# Shaping a nanobody against a bacterial HIT domain protein

The target is a HIT domain-containing protein from bacteria, possibly one domain of a longer chain.

Target sequence: MQECIFCKIIKKESPANIVFEDNVCSVFSPLNPITRGHVLIIPKVHFRDIFDIDTDILTQTISRAQKIAQDIINKNKATGVNLLHASGKDAQQSVFHFHFHLVPRYPNDGLDLWLKNKL

Starting nanobody: QVQLQESGGGLVQPGGSLRLSCAASGSLSKFRAVGWYRQDPGKGRELVALIQDDDFEWYAGSVKGRFTISRDNAKNTVYLEMSSLKPEDTAVYYCNAFESRSEGKRKFFWGQGTQVTVSS

Modelled complex:
């Protein structure tokens, strides 16, 4: 697939609200954030999902996620963080460029982003 | 099926330059990305540089500004131009390619490696 919206954002061919960027990752706000501070964390090298991402790049990407989560706790007074990832269509992956959702959590924010035990 | 063969390694003084080549036995155009890894004895492999099928180039922070990756699809060859070499660049350098598939599995292809030694 030659067209990838995240690759276009990385190459500055499509606009995005870049929150942080370095040699490894680009971090930006999604169009419809779930909570204040919700960001997408994407490696600049295009890998489709967890099954084909280079291990060195994966390690560096999750390290950035850790740093961003620590910053959000301090700056936004978040009380928790969900780090979410989906690999594959049946896991509801909608953009086939590896990424994490980092979702800050706040007291009584009303979200249920955890695994359900009921059908 | 596709084989990768590296060449161009050797002994060089600090500050020197080398050009590594990786010749593929088949077409490079089918690969999502081609790149170079390096490995010191007793350590894991490090991704050094990578070029994607859309010509996006990526470099590890330790080599950015000193190394340049390129490819020649007509010759089915990938190059790593290394300049301002340092003793810490000493390693076996491996060419790597992977074939992107629209569904699921990816395929990796590895070369045999070429030694680069940076020493006085």
């Amino acid at each position: 697939m030659q067209e990838c919206i995240f690759c276009k954002i990385i190459k500055k061919e499509s606009p995005a609200n870049i929150v942080f960027e370095d040699n490894v990752c680009s971090v930006f706000s999604p169009l419809n954030p779930i909570t204040r501070g919700h960001v997408l964390i994407i490696p600049k090298v295009h890998f489709r999902d967890i099954f084909d991402i280079d291990t060195d790049i994966l390690t560096q990407t999750i390290s950035r996620a850790q740093k961003i989560a620590q910053d959000i706790i301090n700056k936004n007074k978040a009380t928790g963080v969900n780090l979410l990832h989906a690999s594959g269509k049946d896991a509801q992956q909608s953009v086939f460029h590896f990424h994490f959702h980092l979702v800050p959590r706040y007291p009584n924010d009303g979200l249920d982003l955890w695994l359900k035990n009921k059908l | 099926q596709v084989q990768l063969q590296e060449s161009g390694g050797g002994l060089v003084q600090p500050g020197g330059s080398l050009r590594l080549s990786c010749a593929a036995s088949g077409s490079l155009s089918k690969f999502r990305a081609v790149g170079w890894y390096r490995q010191d004895p007793g350590k894991g492999r490090e991704l050094v540089a990578l070029i994607q099928d859309d010509d996006f180039e990526w470099y590890a922070g330790s080599v950015k500004g000193r190394f340049t990756i390129s490819r020649d699809n007509a010759k089915n060859t990938v190059y790593l131009e290394m300049s301002s070499l340092k003793p810490e660049d000493t390693a076996v350098y491996y060419c790597n390619a992977f074939e992107s598939r629209s569904e699921g599995k990816r395929k990796f292809f590895w070369g045999q490696g070429t030694q680069v030694t940076v020493s006085s």

Residues are numbered sequentially along each chain, not by an antibody scheme. All structures and outcomes here are computed predictions, and none has been checked by experiment.

The starting binder sits against a target loop spanning K44 to R48 and the surface around it. In CDR2, L50 rests on target V45, Q52 hydrogen-bonds to the backbone of target H46, and W58 covers target V45 and I57. Binder D54 and F56 reach the helix carrying target I10 and K11. R32 in CDR1 meets target H46, while F98, S102 and R106 in CDR3 contact target F47, R48 and D52, respectively. From the framework, Y37 hydrogen-bonds to the target's own D54.

Every substitution is in the binder, and each variant is built from and compared with the best design so far.

## 1. Positions 54 and 56

Q: True or false: D to G at position 54 with F to I at position 56 weakens binding.

A: True, predicted binding is far weaker. Binder D54 forms a salt bridge with target K11, and F56 lies against target I10, K11 and K44. Glycine removes the charge and isoleucine offers less surface, so either could explain why the variant finds no reliable pose. The starting design stays.

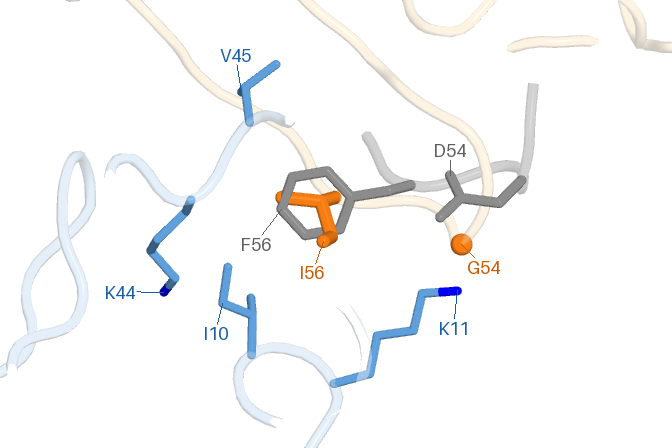
D to G at 54 and F to I at 56 near target I10, K11 and K44, with old side chains gray, new ones orange and target residues blue. These views use one predicted model apiece and draw its polar contacts as dashes; a bond that most other predictions lack is treated as absent in the text.

## 2. Positions 101 and 108

Q: Should I expect R to G at position 101 with F to R at position 108 to leave binding intact, or change it?

A: Change it, much for the better, in the prediction. F108 only grazes target D52, whereas R108 hydrogen-bonds to that residue's backbone and forms a salt bridge with target D54. A positive side chain suits this acidic patch.

R101 brushes target R48, and G101 stays peripheral, so removing a like charge may also help. Elsewhere, binder D54 and G104 gain backbone hydrogen bonds to target K11 and R48, respectively. Neither substitution can take sole credit, and both are carried forward.

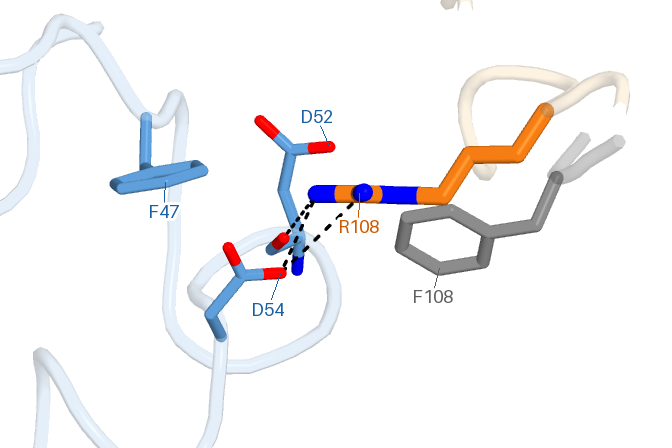
F to R at 108 beside target F47, D52 and D54.

## 3. Positions 57 and 106

Q: I'm planning E to I at position 57 and R to V at position 106. What happens to binding?

A: Predicted binding drops sharply. E57 has no lasting target contact, but R106 now forms a salt bridge with target D52, which short, uncharged valine cannot do. That is the likelier cause, though the variant's placement is too uncertain to tell. Neither substitution is kept.

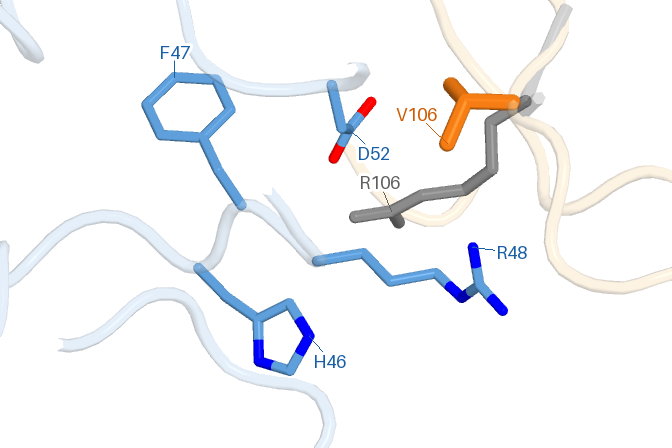
R to V at 106, overlaid on the earlier pose near target H46, R48 and D52.

## 4. Positions 32 and 100

Q: Could you help me understand how R to N at position 32 with S to P at position 100 affects recognition?

A: Modelled recognition suffers badly. R32 lies against target H46 and hydrogen-bonds to it, while S100 just skims target Q2. Asparagine may be too short, and proline may distort CDR3. No dependable pose emerges, and the pair is dropped.

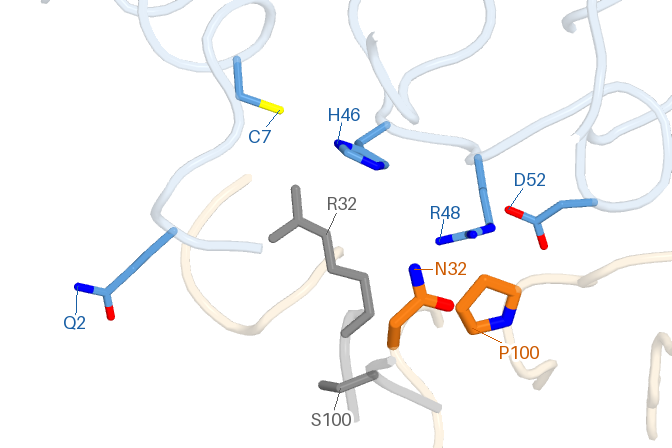
R to N at 32 and S to P at 100 near target Q2, C7 and H46.

## 5. Positions 56 and 58

Q: Suppose F to Q at position 56 and W to Y at position 58 were introduced. What would happen to binding?

A: It is predicted to weaken greatly. F56 rests on target I10 and K44. W58 covers target V45 and I57 and hydrogen-bonds to the backbone of target N23. Changing both aromatics may remove too much packing at once, and the model cannot place the variant with confidence. It is set aside.

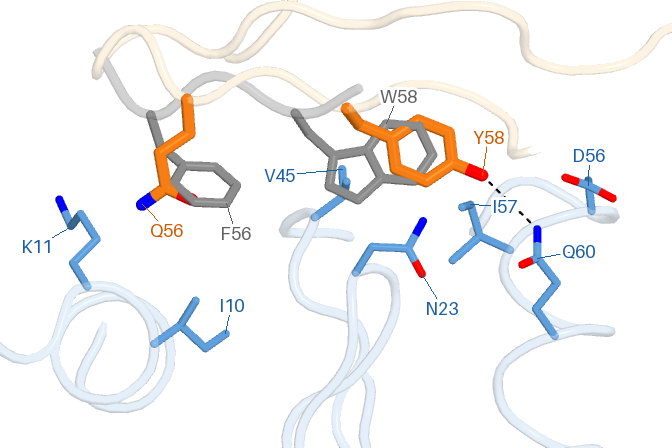
F to Q at 56 and W to Y at 58 near target I10, N23, V45 and I57.

## 6. Positions 56 and 100

Q: Does F to Q at position 56 with S to V at position 100 strengthen the binder's hold?

A: Yes, predicted binding strengthens. Q56 gives up the contact with target I10 but both lies along target K44 and hydrogen-bonds to it, as an amide can with lysine. Where S100 only skimmed target Q2, V100 sets its nonpolar side chain against target H46.

The pose shifts. R32 leaves target H46 for C7, coming close to the like-charged K11. Y37 loses its hydrogen bond to target D54, which binder L47 now touches.

Since Q56 also appears in variant 5, the loss there may stem from replacing W58, unless V100 is compensating here. Both substitutions join the best design so far.

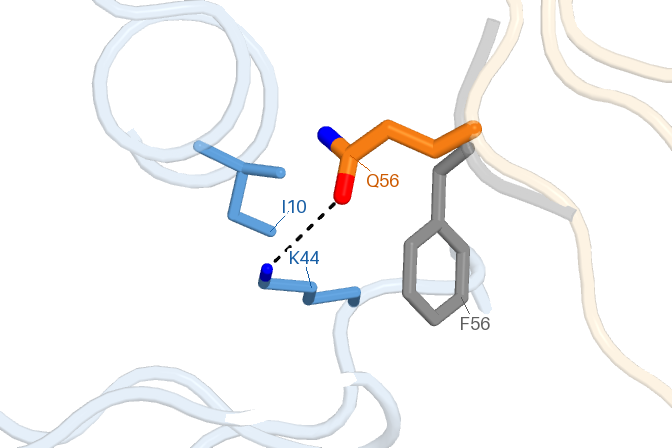
F to Q at 56 beside target I10 and K44, with the old binder overlaid on the new pose.

## 7. Positions 54 and 106

Q: True or false: D to G at position 54 with R to V at position 106 weakens binding.

A: True, and the predicted loss is large. Binder D54 now leans on target K11, while R106 stretches across target H46 and F47 and pairs with D52. The smaller replacements probably give up support on both sides of the site. The variant has no clear pose and is discarded.

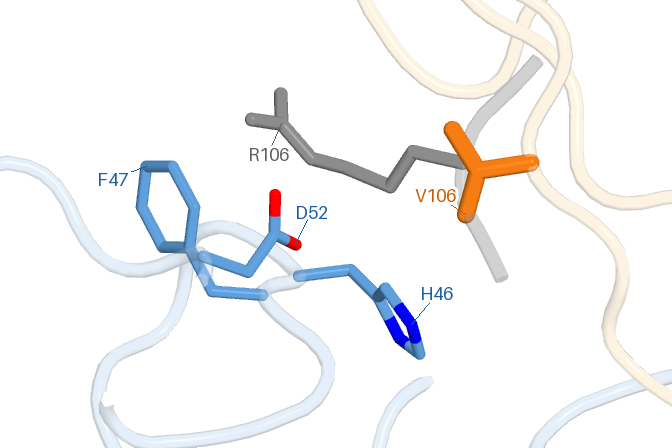
R to V at 106, overlaid on the earlier pose near target H46, F47 and D52.

## 8. Positions 98 and 103

Q: Should I expect F to V at position 98 with E to Q at position 103 to preserve binding, or change it?

A: Expect a change, much for the worse. E103 holds target R48 through a salt bridge and a backbone hydrogen bond, and touches target F96. F98 lightly contacts target V45 and H46. The variant adopts a different pose, where neither new residue stays in contact. Glutamine is about glutamate's size, so the lost charge may matter, but V98 could also be responsible. Neither is kept.

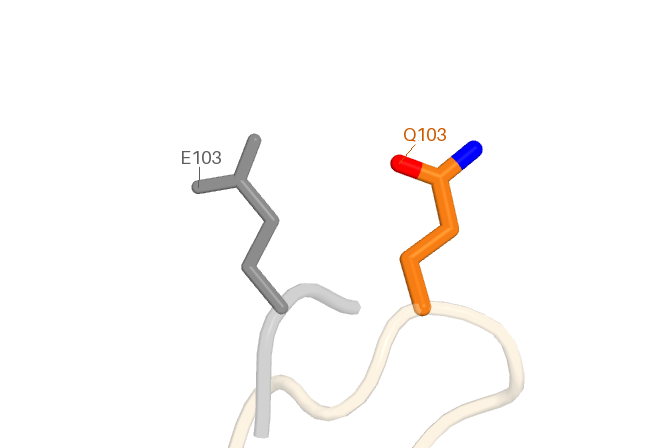
E to Q at 103, with the old binder overlaid on the new pose and no target residue close enough to draw.

## 9. Positions 57 and 106

Q: I'm planning E to I at position 57 and R to V at position 106, now alongside Q56 and V100. What happens?

A: Predicted binding falls steeply. I57 loses the faint contact E57 has with target N23. V106 only grazes target H46 and D52, in place of arginine's packing and salt bridge. R108 picks up a salt bridge to target D52, but E103 loses its own to target R48. Pairing D52 from another position apparently does not make up for these losses, and the pair is dropped.

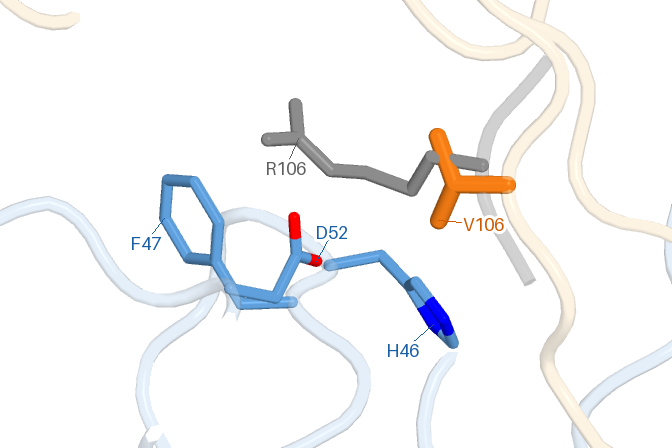
R to V at 106 beside target H46, F47 and D52.

## 10. Positions 33 and 104

Q: I wonder what A to S at position 33 with G to P at position 104 does to recognition.

A: Predicted recognition becomes far poorer, with no settled pose. A33 makes no regular target contact, but the backbone of G104 hydrogen-bonds to target H46. Proline lacks a backbone NH and cannot adopt many of glycine's conformations, so it may disrupt this part of CDR3. The best design so far stands.

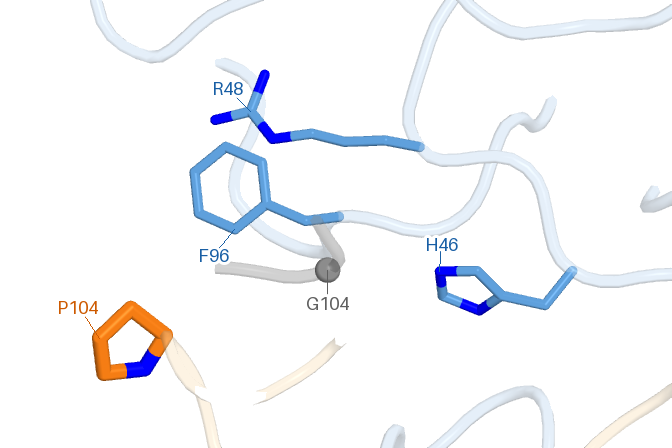
G to P at 104, overlaid on the earlier pose near target H46, R48 and F96.

## 11. Positions 104 and 106

Q: Suppose G to P at position 104 were combined with R to V at position 106. How would binding respond?

A: It is expected to be much weaker. G104 and R106 both meet target H46, one by its backbone and one by its side chain, and R106 also holds target F47 and D52. A stiffer loop with a shorter side chain probably fits poorly here. No trustworthy pose is found, and neither substitution is kept.

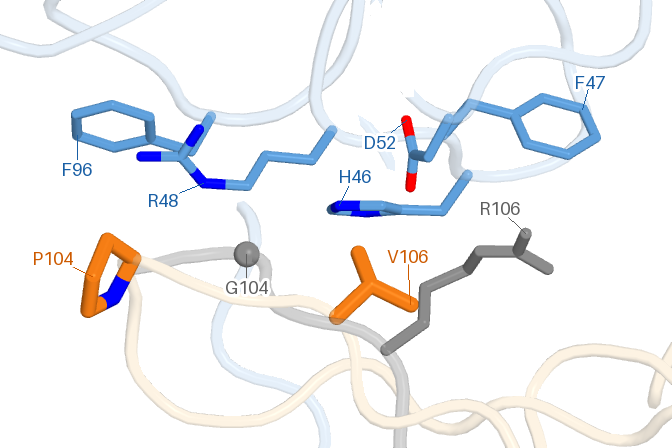
G to P at 104 and R to V at 106 near target H46, F47 and D52.

## 12. Positions 103 and 104

Q: Does E to G at position 103 with G to P at position 104 tighten the binder's grip?

A: No, the modelled grip is far weaker and the pose uncertain. Glycine removes the acid that pairs with target R48, while proline threatens the neighbouring backbone bond to target H46. The variant is dropped. All three variants with P104 fare badly, which casts suspicion on proline without isolating it.

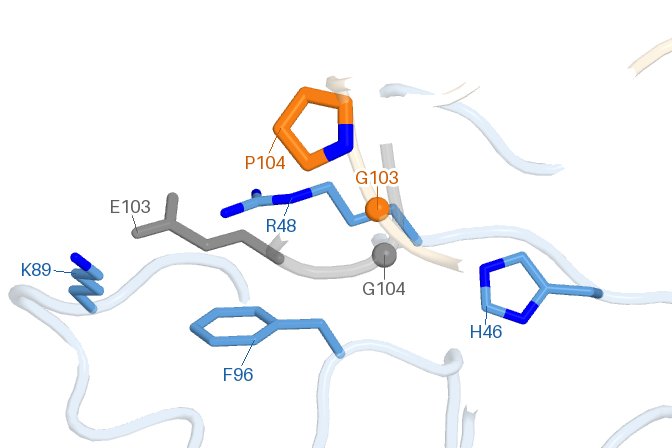
E to G at 103 and G to P at 104, overlaid on the earlier pose near target H46, R48 and F96.

## 13. Positions 98 and 100

Q: True or false: F to Y at position 98 with V to A at position 100 weakens binding.

A: True, by a wide predicted margin. Alanine offers target H46 less surface than V100 does, and tyrosine adds a hydroxyl to a ring that just reaches target V45 and H46. These modest changes do not clearly explain why no convincing pose remains. F98 and V100 stay.

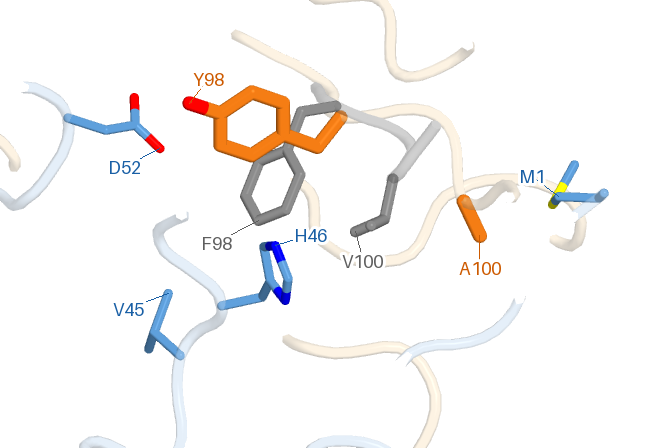
F to Y at 98 and V to A at 100, overlaid on the earlier pose near target V45 and H46.

## 14. Positions 53 and 54

Q: Should I expect D to S at position 53 with D to G at position 54 to leave binding intact?

A: No, the prediction is much worse. Binder D53 supplies the salt bridge to target K11, with binder D54 resting against the same lysine. Removing both acids likely leaves that positive charge without a partner. The variant cannot be placed reliably and is not kept.

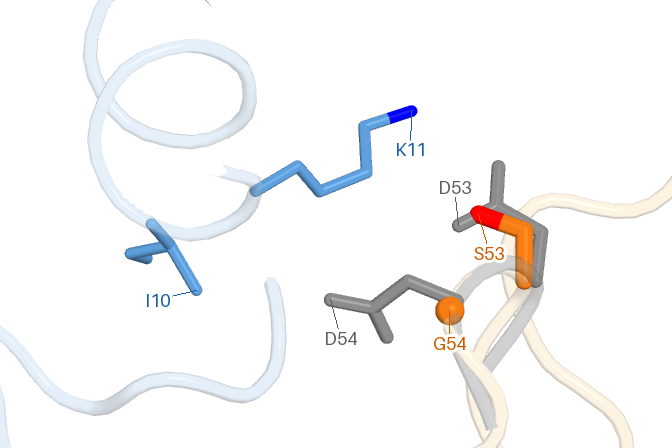
D to S at 53 and D to G at 54, overlaid on the earlier pose near target I10 and K11.

## 15. Positions 32 and 52

Q: I'm planning R to Y at position 32 and Q to W at position 52. What happens to binding?

A: Computed binding decreases greatly, and no firm pose appears. Tyrosine removes the like charge near target K11 but also alters R32's contact with target C7. Q52 hydrogen-bonds to the backbone of target K44 and touches V45, where bulky tryptophan may not fit. Both are dropped.

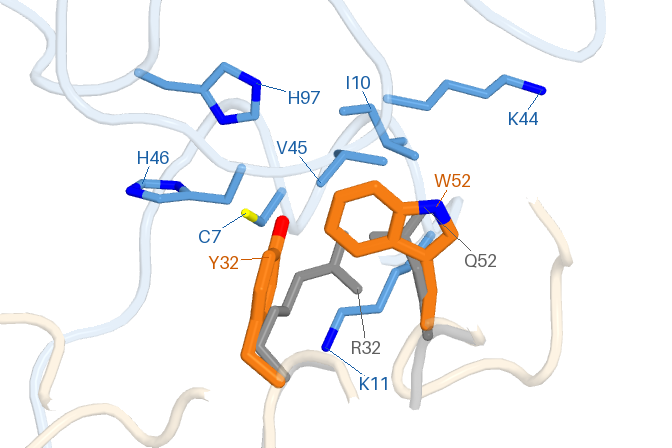
R to Y at 32 and Q to W at 52, overlaid on the earlier pose near target C7, K11, K44 and V45.

## 16. Positions 32 and 58

Q: Could you explain how R to Y at position 32 with W to Q at position 58 affects recognition?

A: Predicted recognition suffers heavily, leaving the pose unresolved. W58 lies on target D56 and I57, and glutamine cannot match its broad nonpolar face. Any relief from removing R32's charge near target K11 seems insufficient, and Y32 may itself fit poorly. The pair is set aside.

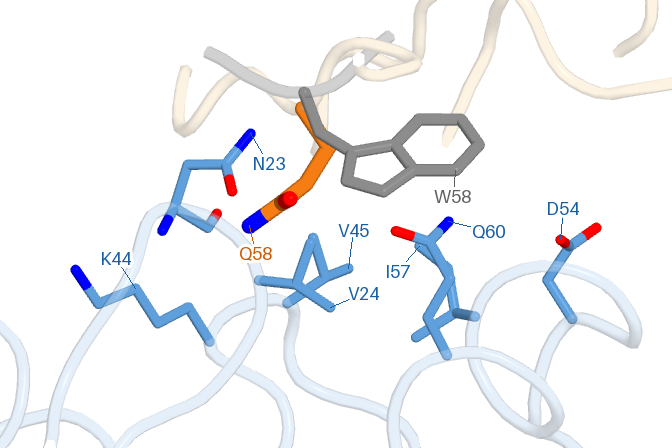
W to Q at 58 near target V45, I57 and Q60.

## 17. Positions 98 and 105

Q: Suppose F to T at position 98 and K to R at position 105 were introduced. What would binding do?

A: It would weaken markedly, the model predicts. F98 brushes target V45 and H46, and K105 brushes target R48. In the variant's different pose, neither replacement maintains a contact. Such light contacts hardly explain the loss, though F98 may help shape CDR3, since variants with valine, tyrosine or threonine there all fare badly. Neither substitution is kept.

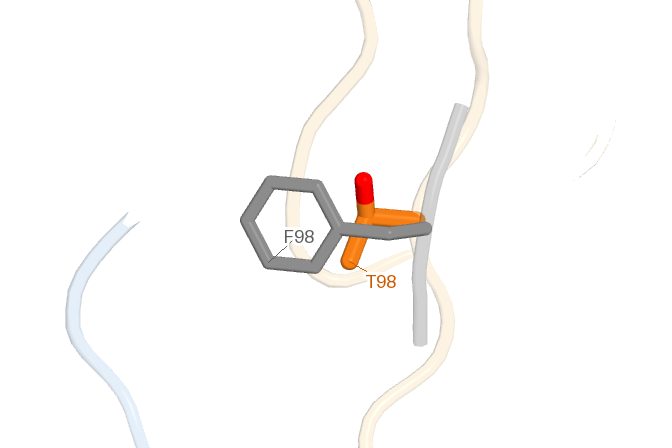
F to T at 98, with the old binder overlaid on the new pose and no target residue close enough to draw.

## 18. Positions 54 and 103

Q: Does D to G at position 54 with E to G at position 103 strengthen the binder's hold?

A: No, the predicted hold is far weaker. The binder loses two acids that face positive target residues, D54 at K11 and E103 at R48. The glycines may also loosen both loops. With no credible pose, this variant is dropped.

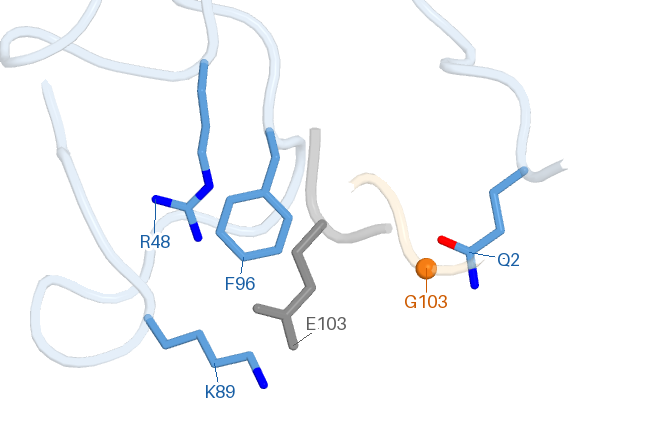
E to G at 103, overlaid on the earlier pose near target R48, K89 and F96.

## What does this target want from a binder?

The best design overall is variant 6, carrying F to Q at 56, S to V at 100, R to G at 101 and F to R at 108. Its predicted binding is far better than the starting design's, and its modelled interface is moderately confident.

Final sequence: QVQLQESGGGLVQPGGSLRLSCAASGSLSKFRAVGWYRQDPGKGRELVALIQDDDQEWYAGSVKGRFTISRDNAKNTVYLEMSSLKPEDTAVYYCNAFEVGSEGKRKRFWGQGTQVTVSS

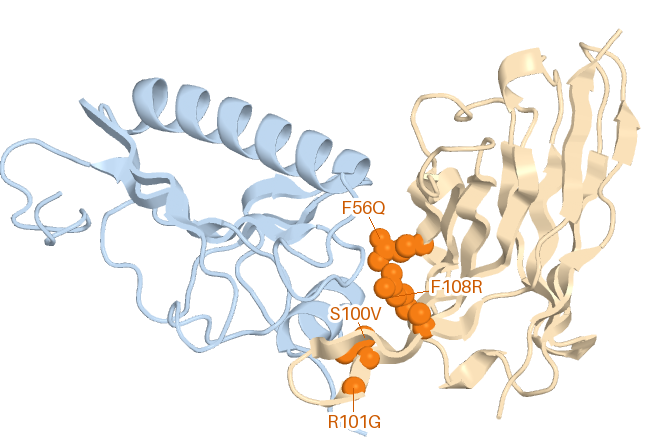
The whole final complex, with the target pale blue, the binder pale orange and side chains that differ from the start as orange spheres.

The predictions favor complementary charges around the target's K44 to R48 loop: acids at binder 53 and 54 for target K11, glutamate at 103 for target R48, and a long positive side chain at 106 for target H46, F47 and D52. R108 and G101 arrive together with a large predicted gain, though neither is a main contact in the final pose.

Along the loop, they favor glutamines at 52 and 56 to hydrogen-bond with target K44, nonpolar L50 and V100 against target V45 and H46, and flexible G104 for its backbone bond to H46. Beside it, the broad ring of W58 covers target D56 and I57.

They disfavor stripping those charges, putting proline at 100 or 104, shrinking W58, enlarging Q52, and replacing R32 or F98 with the residues tried. Because every variant changes two positions, these preferences are inferred from pairs, and no single substitution is isolated.